Researcher: How does a small protein grip a surface where arginines and a lysine crowd beside acidic groups and exposed leucines? The target is a tyrosine-protein phosphatase from an Acidobacteriaceae bacterium, and the design is a 64-residue minibinder.

The target sequence is: MMPFRARVIRASLGLVVLVSAGLAGPSAQISAPHVRNFDRVDGRIYRSGEPSGPGLSEIGALGVKTVIDLREPSAATQFEKEQLDKLHVKYINLPLPELSAPTQAQMTKVLNLMLTESGPILVHCRRGKDRTGTVVACYRIQHDGWDNERALEEARQHGMSTLERGMRHYILHFTPLTLQTLQPTASVAKP

The starting binder is: EPPFFREFREIYARVKDPARLTPQERDEHLDKLENFAERLGAEVPDNPLYQAALRLYRKIKAAE

Co-folded model of the target and the binder:
Amino acid sequence: MMPFRARVIRASLGLVVLVSAGLAGPSAQISAPHVRNFDRVDGRIYRSGEPSGPGLSEIGALGVKTVIDLREPSAATQFEKEQLDKLHVKYINLPLPELSAPTQAQMTKVLNLMLTESGPILVHCRRGKDRTGTVVACYRIQHDGWDNERALEEARQHGMSTLERGMRHYILHFTPLTLQTLQPTASVAKP
Amino acid sequence: EPPFFREFREIYARVKDPARLTPQERDEHLDKLENFAERLGAEVPDNPLYQAALRLYRKIKAAE
């Protein structure tokens, strides 16, 4: 027989959480002034352009656990990896093309990372506009059930270029991936 | 001549050798071309100025 008193004992941990939640009840301003085009997507996901050296420290101070860098490998990506290693932040470089839409396989891989990696997660490219905007838009459609036009408008508000016709087209025609596509080797929990 | 078209021609002249652009110049030029295209209205892709901006944008990006 499971005693109700085991639940009561764990309710005292809830009282400690309530006191902490009360102190954190007023929304703390989330700020990274040295991170270009920085914003919060949701409780797990941040978005931006490439962080500066001081910006990487700010990302660490925000408690980010994983960074997904969409840029092509370069001296800049190597510098970022080295700095994030020192901060004990996981760094994943998953390059997306600058001039064209991502492939379905590339988008599947990024969305899997955003759904499964330890958060909070920062996803970024160089300017935080086009590649980041495409990924976040598809995340909104996949995870939040947004319609495609709403997701594209959010990307536009973060600076997605009207000149990126391939990425805009990709967002407008993206359909949510099946759970089997996202996790092909894992047992799928039924809705 | 509107200052806007003078700015466009200045970018065009510099982009003859995109490999010489600093990362900061590259981002600045991309930002200016994006703002230029936005002001033209993206729903009119047949606009010759939009197409000129698009060609220059692609040229800068291809030089990475």

Modeller: The binder meets that mixed surface mainly with its second and third helices. All structures here are computed, and each swap's effect is inferred from a prediction rather than measured.

Researcher: True or false: D27G/P45K would boost the binder's predicted affinity.

Modeller: False; predicted affinity falls sharply. In helix 2, the binder's D27 forms salt bridges with target R36 and R126 and rests against R127, while its loop residue P45 only grazes target R165. The candidate cannot be placed reliably. Glycine removes the charge and tends to loosen a helix, a likely cause, though P45K may contribute.

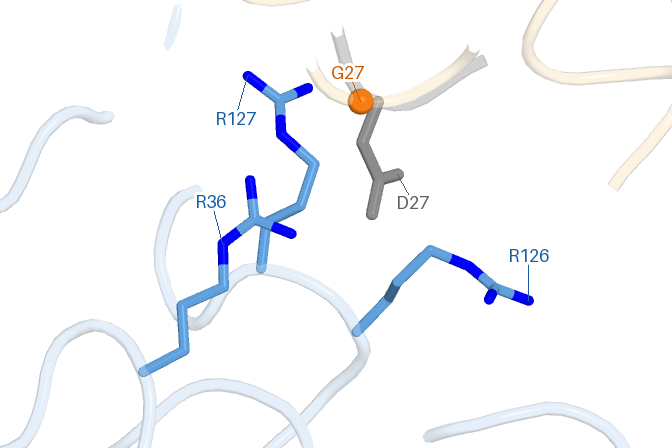
D27G beside target R36, R126 and R127, with the old side chain gray, the new one orange and target residues blue. The close-ups each come from a single predicted structure, whose polar contacts are dashed; a bond that most other predictions lack is treated as absent in the text.

Researcher: Is A42N/Y57W predicted to bind less well than the running best?

Modeller: No, about as well, so the starting design stays. In helix 3, binder Y57 hydrogen-bonds to target D130 and E164. Tryptophan loses those bonds but keeps contact with L163 and E164 and reaches L99. The binder's loop residue 42 leaves target T162, and its Y50 loses a hydrogen bond to that residue's backbone. The broader ring may offset these losses.

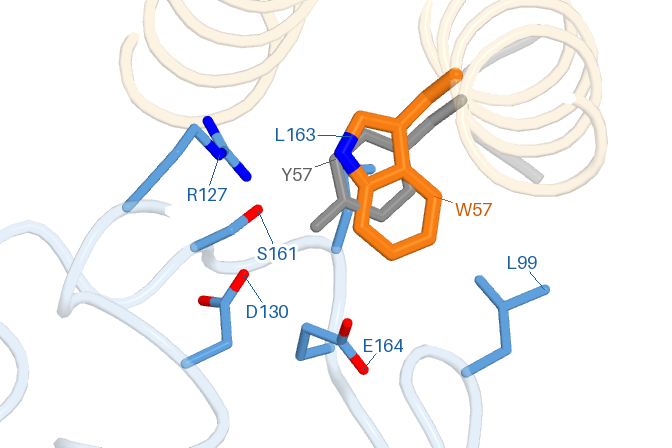
Y57W among target L99, D130, L163 and E164.

Researcher: Judge D31N/K61R: does predicted binding drop?

Modeller: Yes, it drops. Binder D31, in helix 2, pairs with target R36, R127 and K129, and neutral asparagine cannot make salt bridges. Binder K61, in helix 3, pairs with target D130 and E164. The new pose is uncertain, and this candidate cannot separate the two swaps.

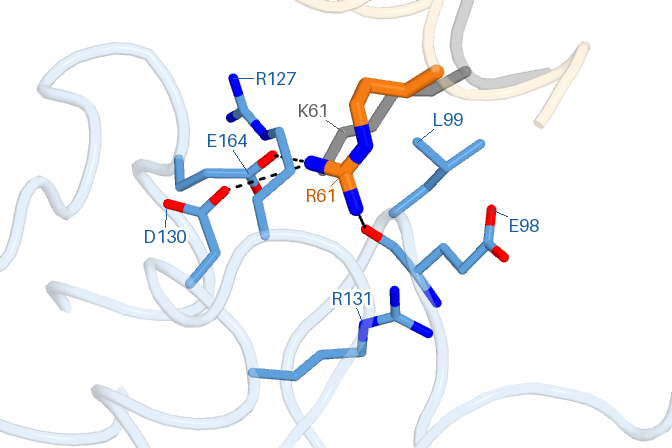
K61R near target E98, R127, D130 and E164.

Researcher: Does R26F/L30R represent an improvement in modelled binding?

Modeller: No, a regression, with no dependable pose. Both positions are in the binder's helix 2. R26F removes a positive charge near target R126, but L30R introduces one where leucine lies against target R127. Repulsion there is plausible, though unproven.

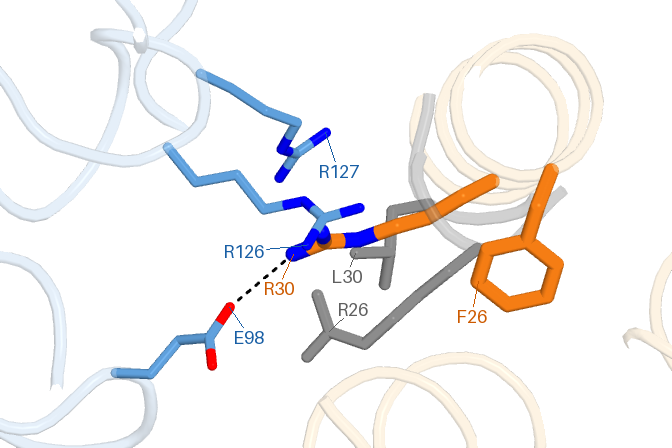
R26F and L30R beside target E98, R126 and R127.

Researcher: True or false: K61R alone would raise predicted affinity.

Modeller: False; it goes down, and the binder's placement is again uncertain. Its K61 lies against target E98 and L99, reaching D130 and E164 close to the like-charged R127. Arginine keeps the charge, so I suspect its broad tip fits this spot poorly. This also means the earlier D31N/K61R loss cannot be pinned on D31N.

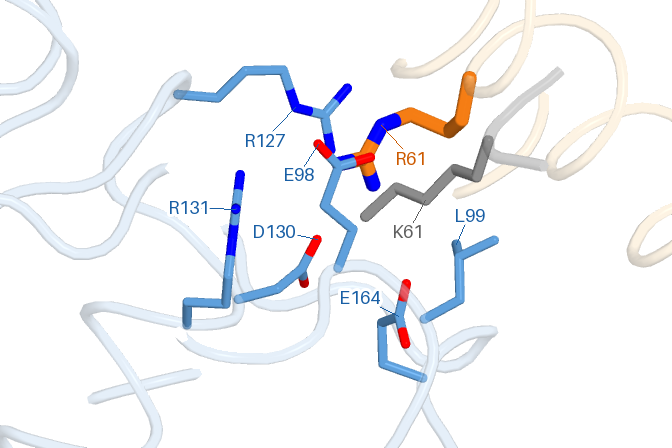
K61R with target E98, L99, R127, D130 and E164.

Researcher: Should we expect E64R to bind less well than the running best?

Modeller: No, it is predicted to bind better and becomes the running best. The binder's terminal E64 pairs with target R126 but sits near the like-charged E98. Arginine gives up that bridge and only brushes target E72. With so little new contact, the gain may come from relieving repulsion.

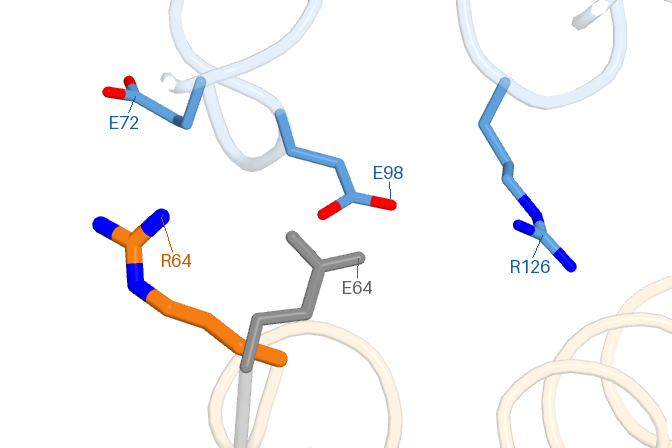
E64R near target E72, E98 and R126.

Researcher: Judge P2E/Y50F: does computed binding fall?

Modeller: No, it climbs, and both swaps carry forward. Binder position 2, in helix 1, has no lasting target contact either way. In helix 3, phenylalanine lacks the hydroxyl that bonds to target T162's backbone, but stays against L163. Binder D31 also loses its bridge to target R36. These contacts don't explain the gain, though they suggest the hydroxyl is dispensable.

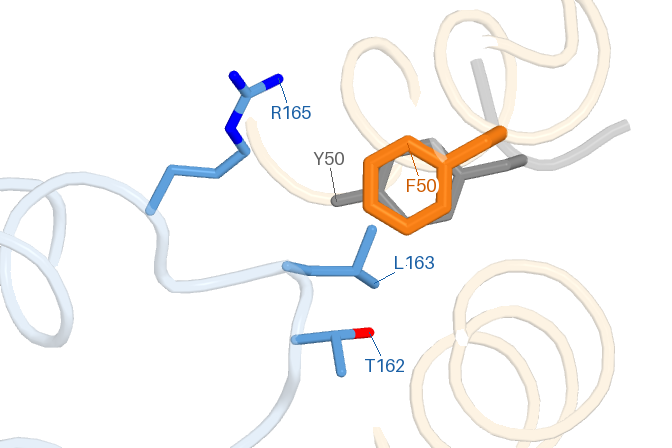
Y50F beside target T162, L163 and R165.

Researcher: Is L30M/E38R a predicted improvement?

Modeller: No, a large regression. In the binder's helix 2, methionine lies against target R127 much as leucine does. But E38R breaks a salt bridge with target R156, leaving an arginine that just skims T162. Binder R26 also loses a bridge it has by now formed with target E98. The charge reversal is the likelier culprit, although L30M is not tested alone.

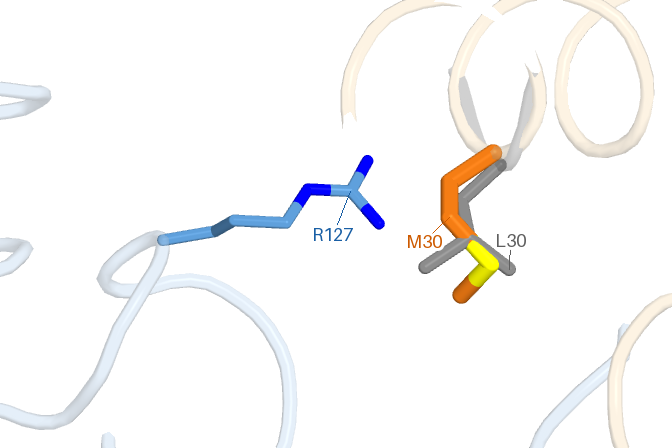
L30M beside target R127.

Researcher: True or false: E38Q would strengthen predicted binding.

Modeller: False; it weakens. Glutamine has nearly glutamate's shape, yet only grazes target R156 and T162. Binder D31 regains its bridge to target R36 without rescuing the candidate. Together with the arginine variant, this suggests that negative charge matters at binder position 38.

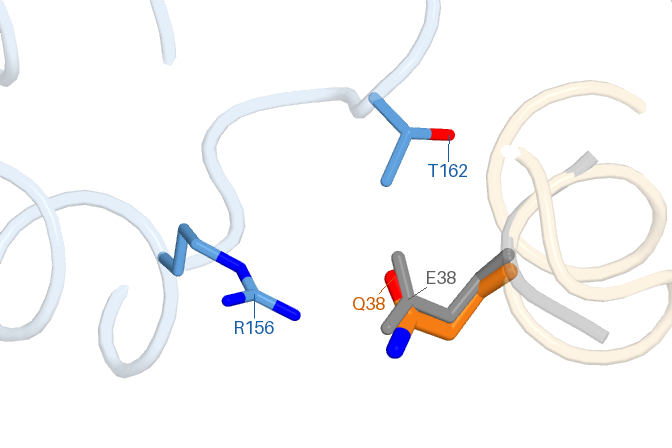
E38Q near target R156 and T162.

Researcher: Does K32Q/E34D bind less well in the model than the running best?

Modeller: No, better, so it is the new running best. Both swaps are in the binder's helix 2, where position 32 has no stable target contact before or after. The shorter D34 keeps the bridges to target R127 and K129, adds a hydrogen bond to S161 and no longer crowds the like-charged D130. Binder Y57 now touches S161 too. That neater fit could explain the gain, though K32Q may help.

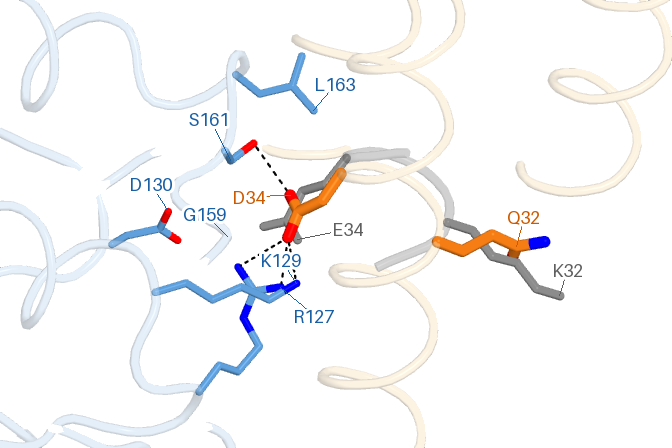
K32Q and E34D, with target R127, K129, D130 and S161.

Researcher: Judge L54I/R64L: does expected binding drop?

Modeller: Yes, it drops. In helix 3, binder I54 still meets target L163. The terminal R64 lightly touches target E98, whereas leucine makes no persistent contact. New hydrogen bonds, from binder Y57 to target R127 and from binder R58 to target L99's backbone, don't compensate. Losing positive charge near an acid may hurt, as may isoleucine's branched shape in a helix.

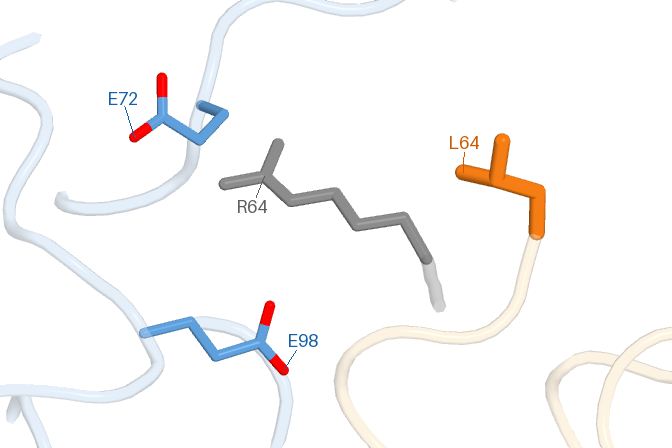
R64L near target E72 and E98.

Researcher: Does A53F improve predicted binding?

Modeller: No, it is a major regression. Binder position 53, in helix 3, has only marginal contact with target L163 as either residue, and binder R58 loses its contact with target L99. The contacts say little about so large a fall. Perhaps the ring disturbs the packing of the binder's own helices.

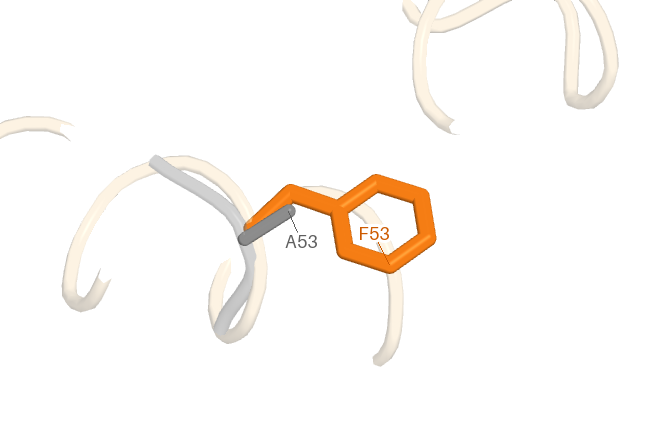
A53F with the old binder laid onto the new pose and no target residue close enough to be drawn.

Researcher: True or false: V44I/A62V would boost modelled affinity.

Modeller: False; it stays roughly level, and the running best is unchanged. The binder's loop position 44 makes no regular target contact, and position 62, in helix 3, only skims target L99 either way. The added bulk apparently finds nothing to fill.

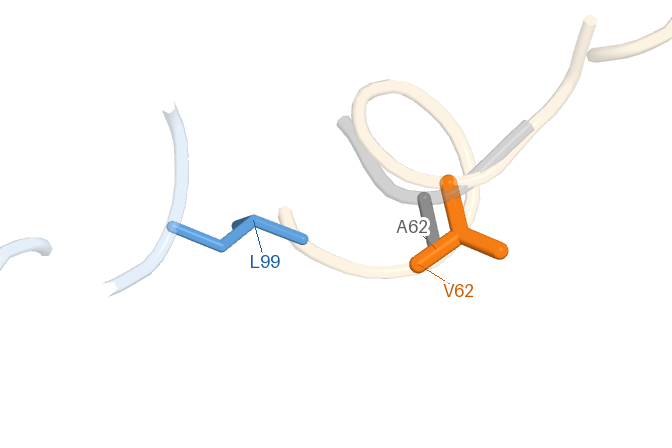
A62V beside target L99.

Researcher: Is D31E/L54A expected to bind less well than the running best?

Modeller: Yes, less well. Binder E31 keeps the charge, but the salt bridges to target R127 and K129 fade to glancing contacts. Binder A54 hardly reaches target L163, which leucine sits against. Either could be responsible: the acid may be too long, or the hydrophobic side chain too short.

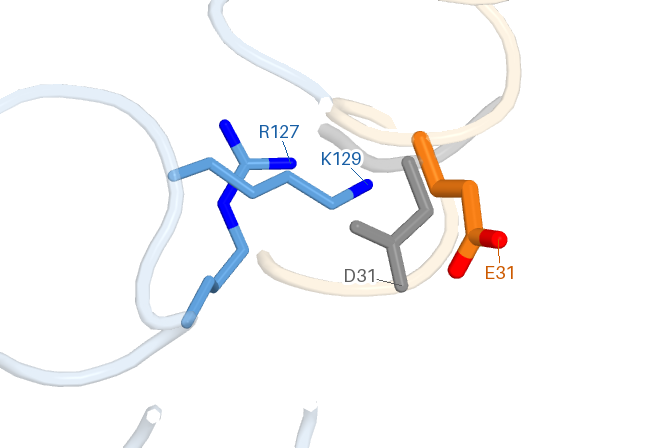
D31E beside target R127 and K129.

Researcher: Judge G41P/E43D/K61H: does predicted binding decline?

Modeller: No, it climbs, and all three swaps are kept. The binder's loop positions 41 and 43 stay clear of lasting target contact, though proline could stiffen that loop. H61 gives up lysine's bridges to target D130 and E164, but hydrogen-bonds to E98 and nestles against E98 and L99. Being compact and mostly neutral, it also avoids repelling target R127. That would fit arginine's poor showing here, but histidine's share of the gain is unknown.

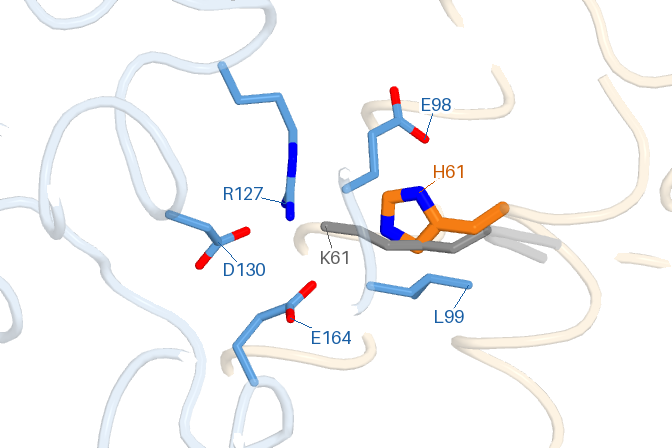
K61H among target E98, L99, R127, D130 and E164.

Researcher: Which design comes out best overall?

Modeller: The one carrying P2E/K32Q/E34D/G41P/E43D/Y50F/K61H/E64R. It is predicted to bind far better than the start, with a confidently modelled interface.

Its sequence is: EEPFFREFREIYARVKDPARLTPQERDEHLDQLDNFAERLPADVPDNPLFQAALRLYRKIHAAR

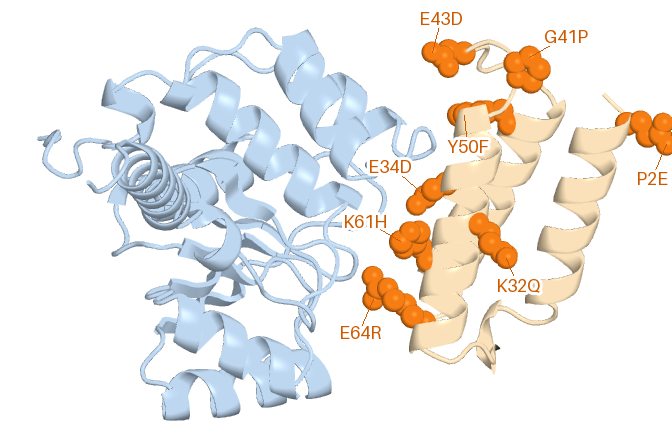
The final complex, with the target pale blue, the binder pale orange and side chains that differ from the start as orange spheres.

Researcher: So what does this target want from a binder?

Modeller: The predictions favor acids along helix 2, with aspartates at binder positions 27, 31 and 34 facing the target's R36, R126, R127 and K129, and leucine at 30 against R127. They also favor glutamate at 38, although its bridge to target R156 is not among the final contacts.

Around target L163, they favor nonpolar contact from binder A37, F50 and L54, plus an aromatic ring at 57, where tyrosine also bonds to target D130 and E164. Further along, binder R58 and H61 cover target L99, while H61 hydrogen-bonds to E98 and R64 now pairs with E72 and E98.

They disfavor arginine at binder position 61, glutamine at 38, a bulky ring at 53 and glutamate at 64, each tested singly. Less certainly, because other swaps came along, they argue against removing the acid at 27, lengthening it at 31, shrinking the leucine at 54, or placing arginine at 30 or 38.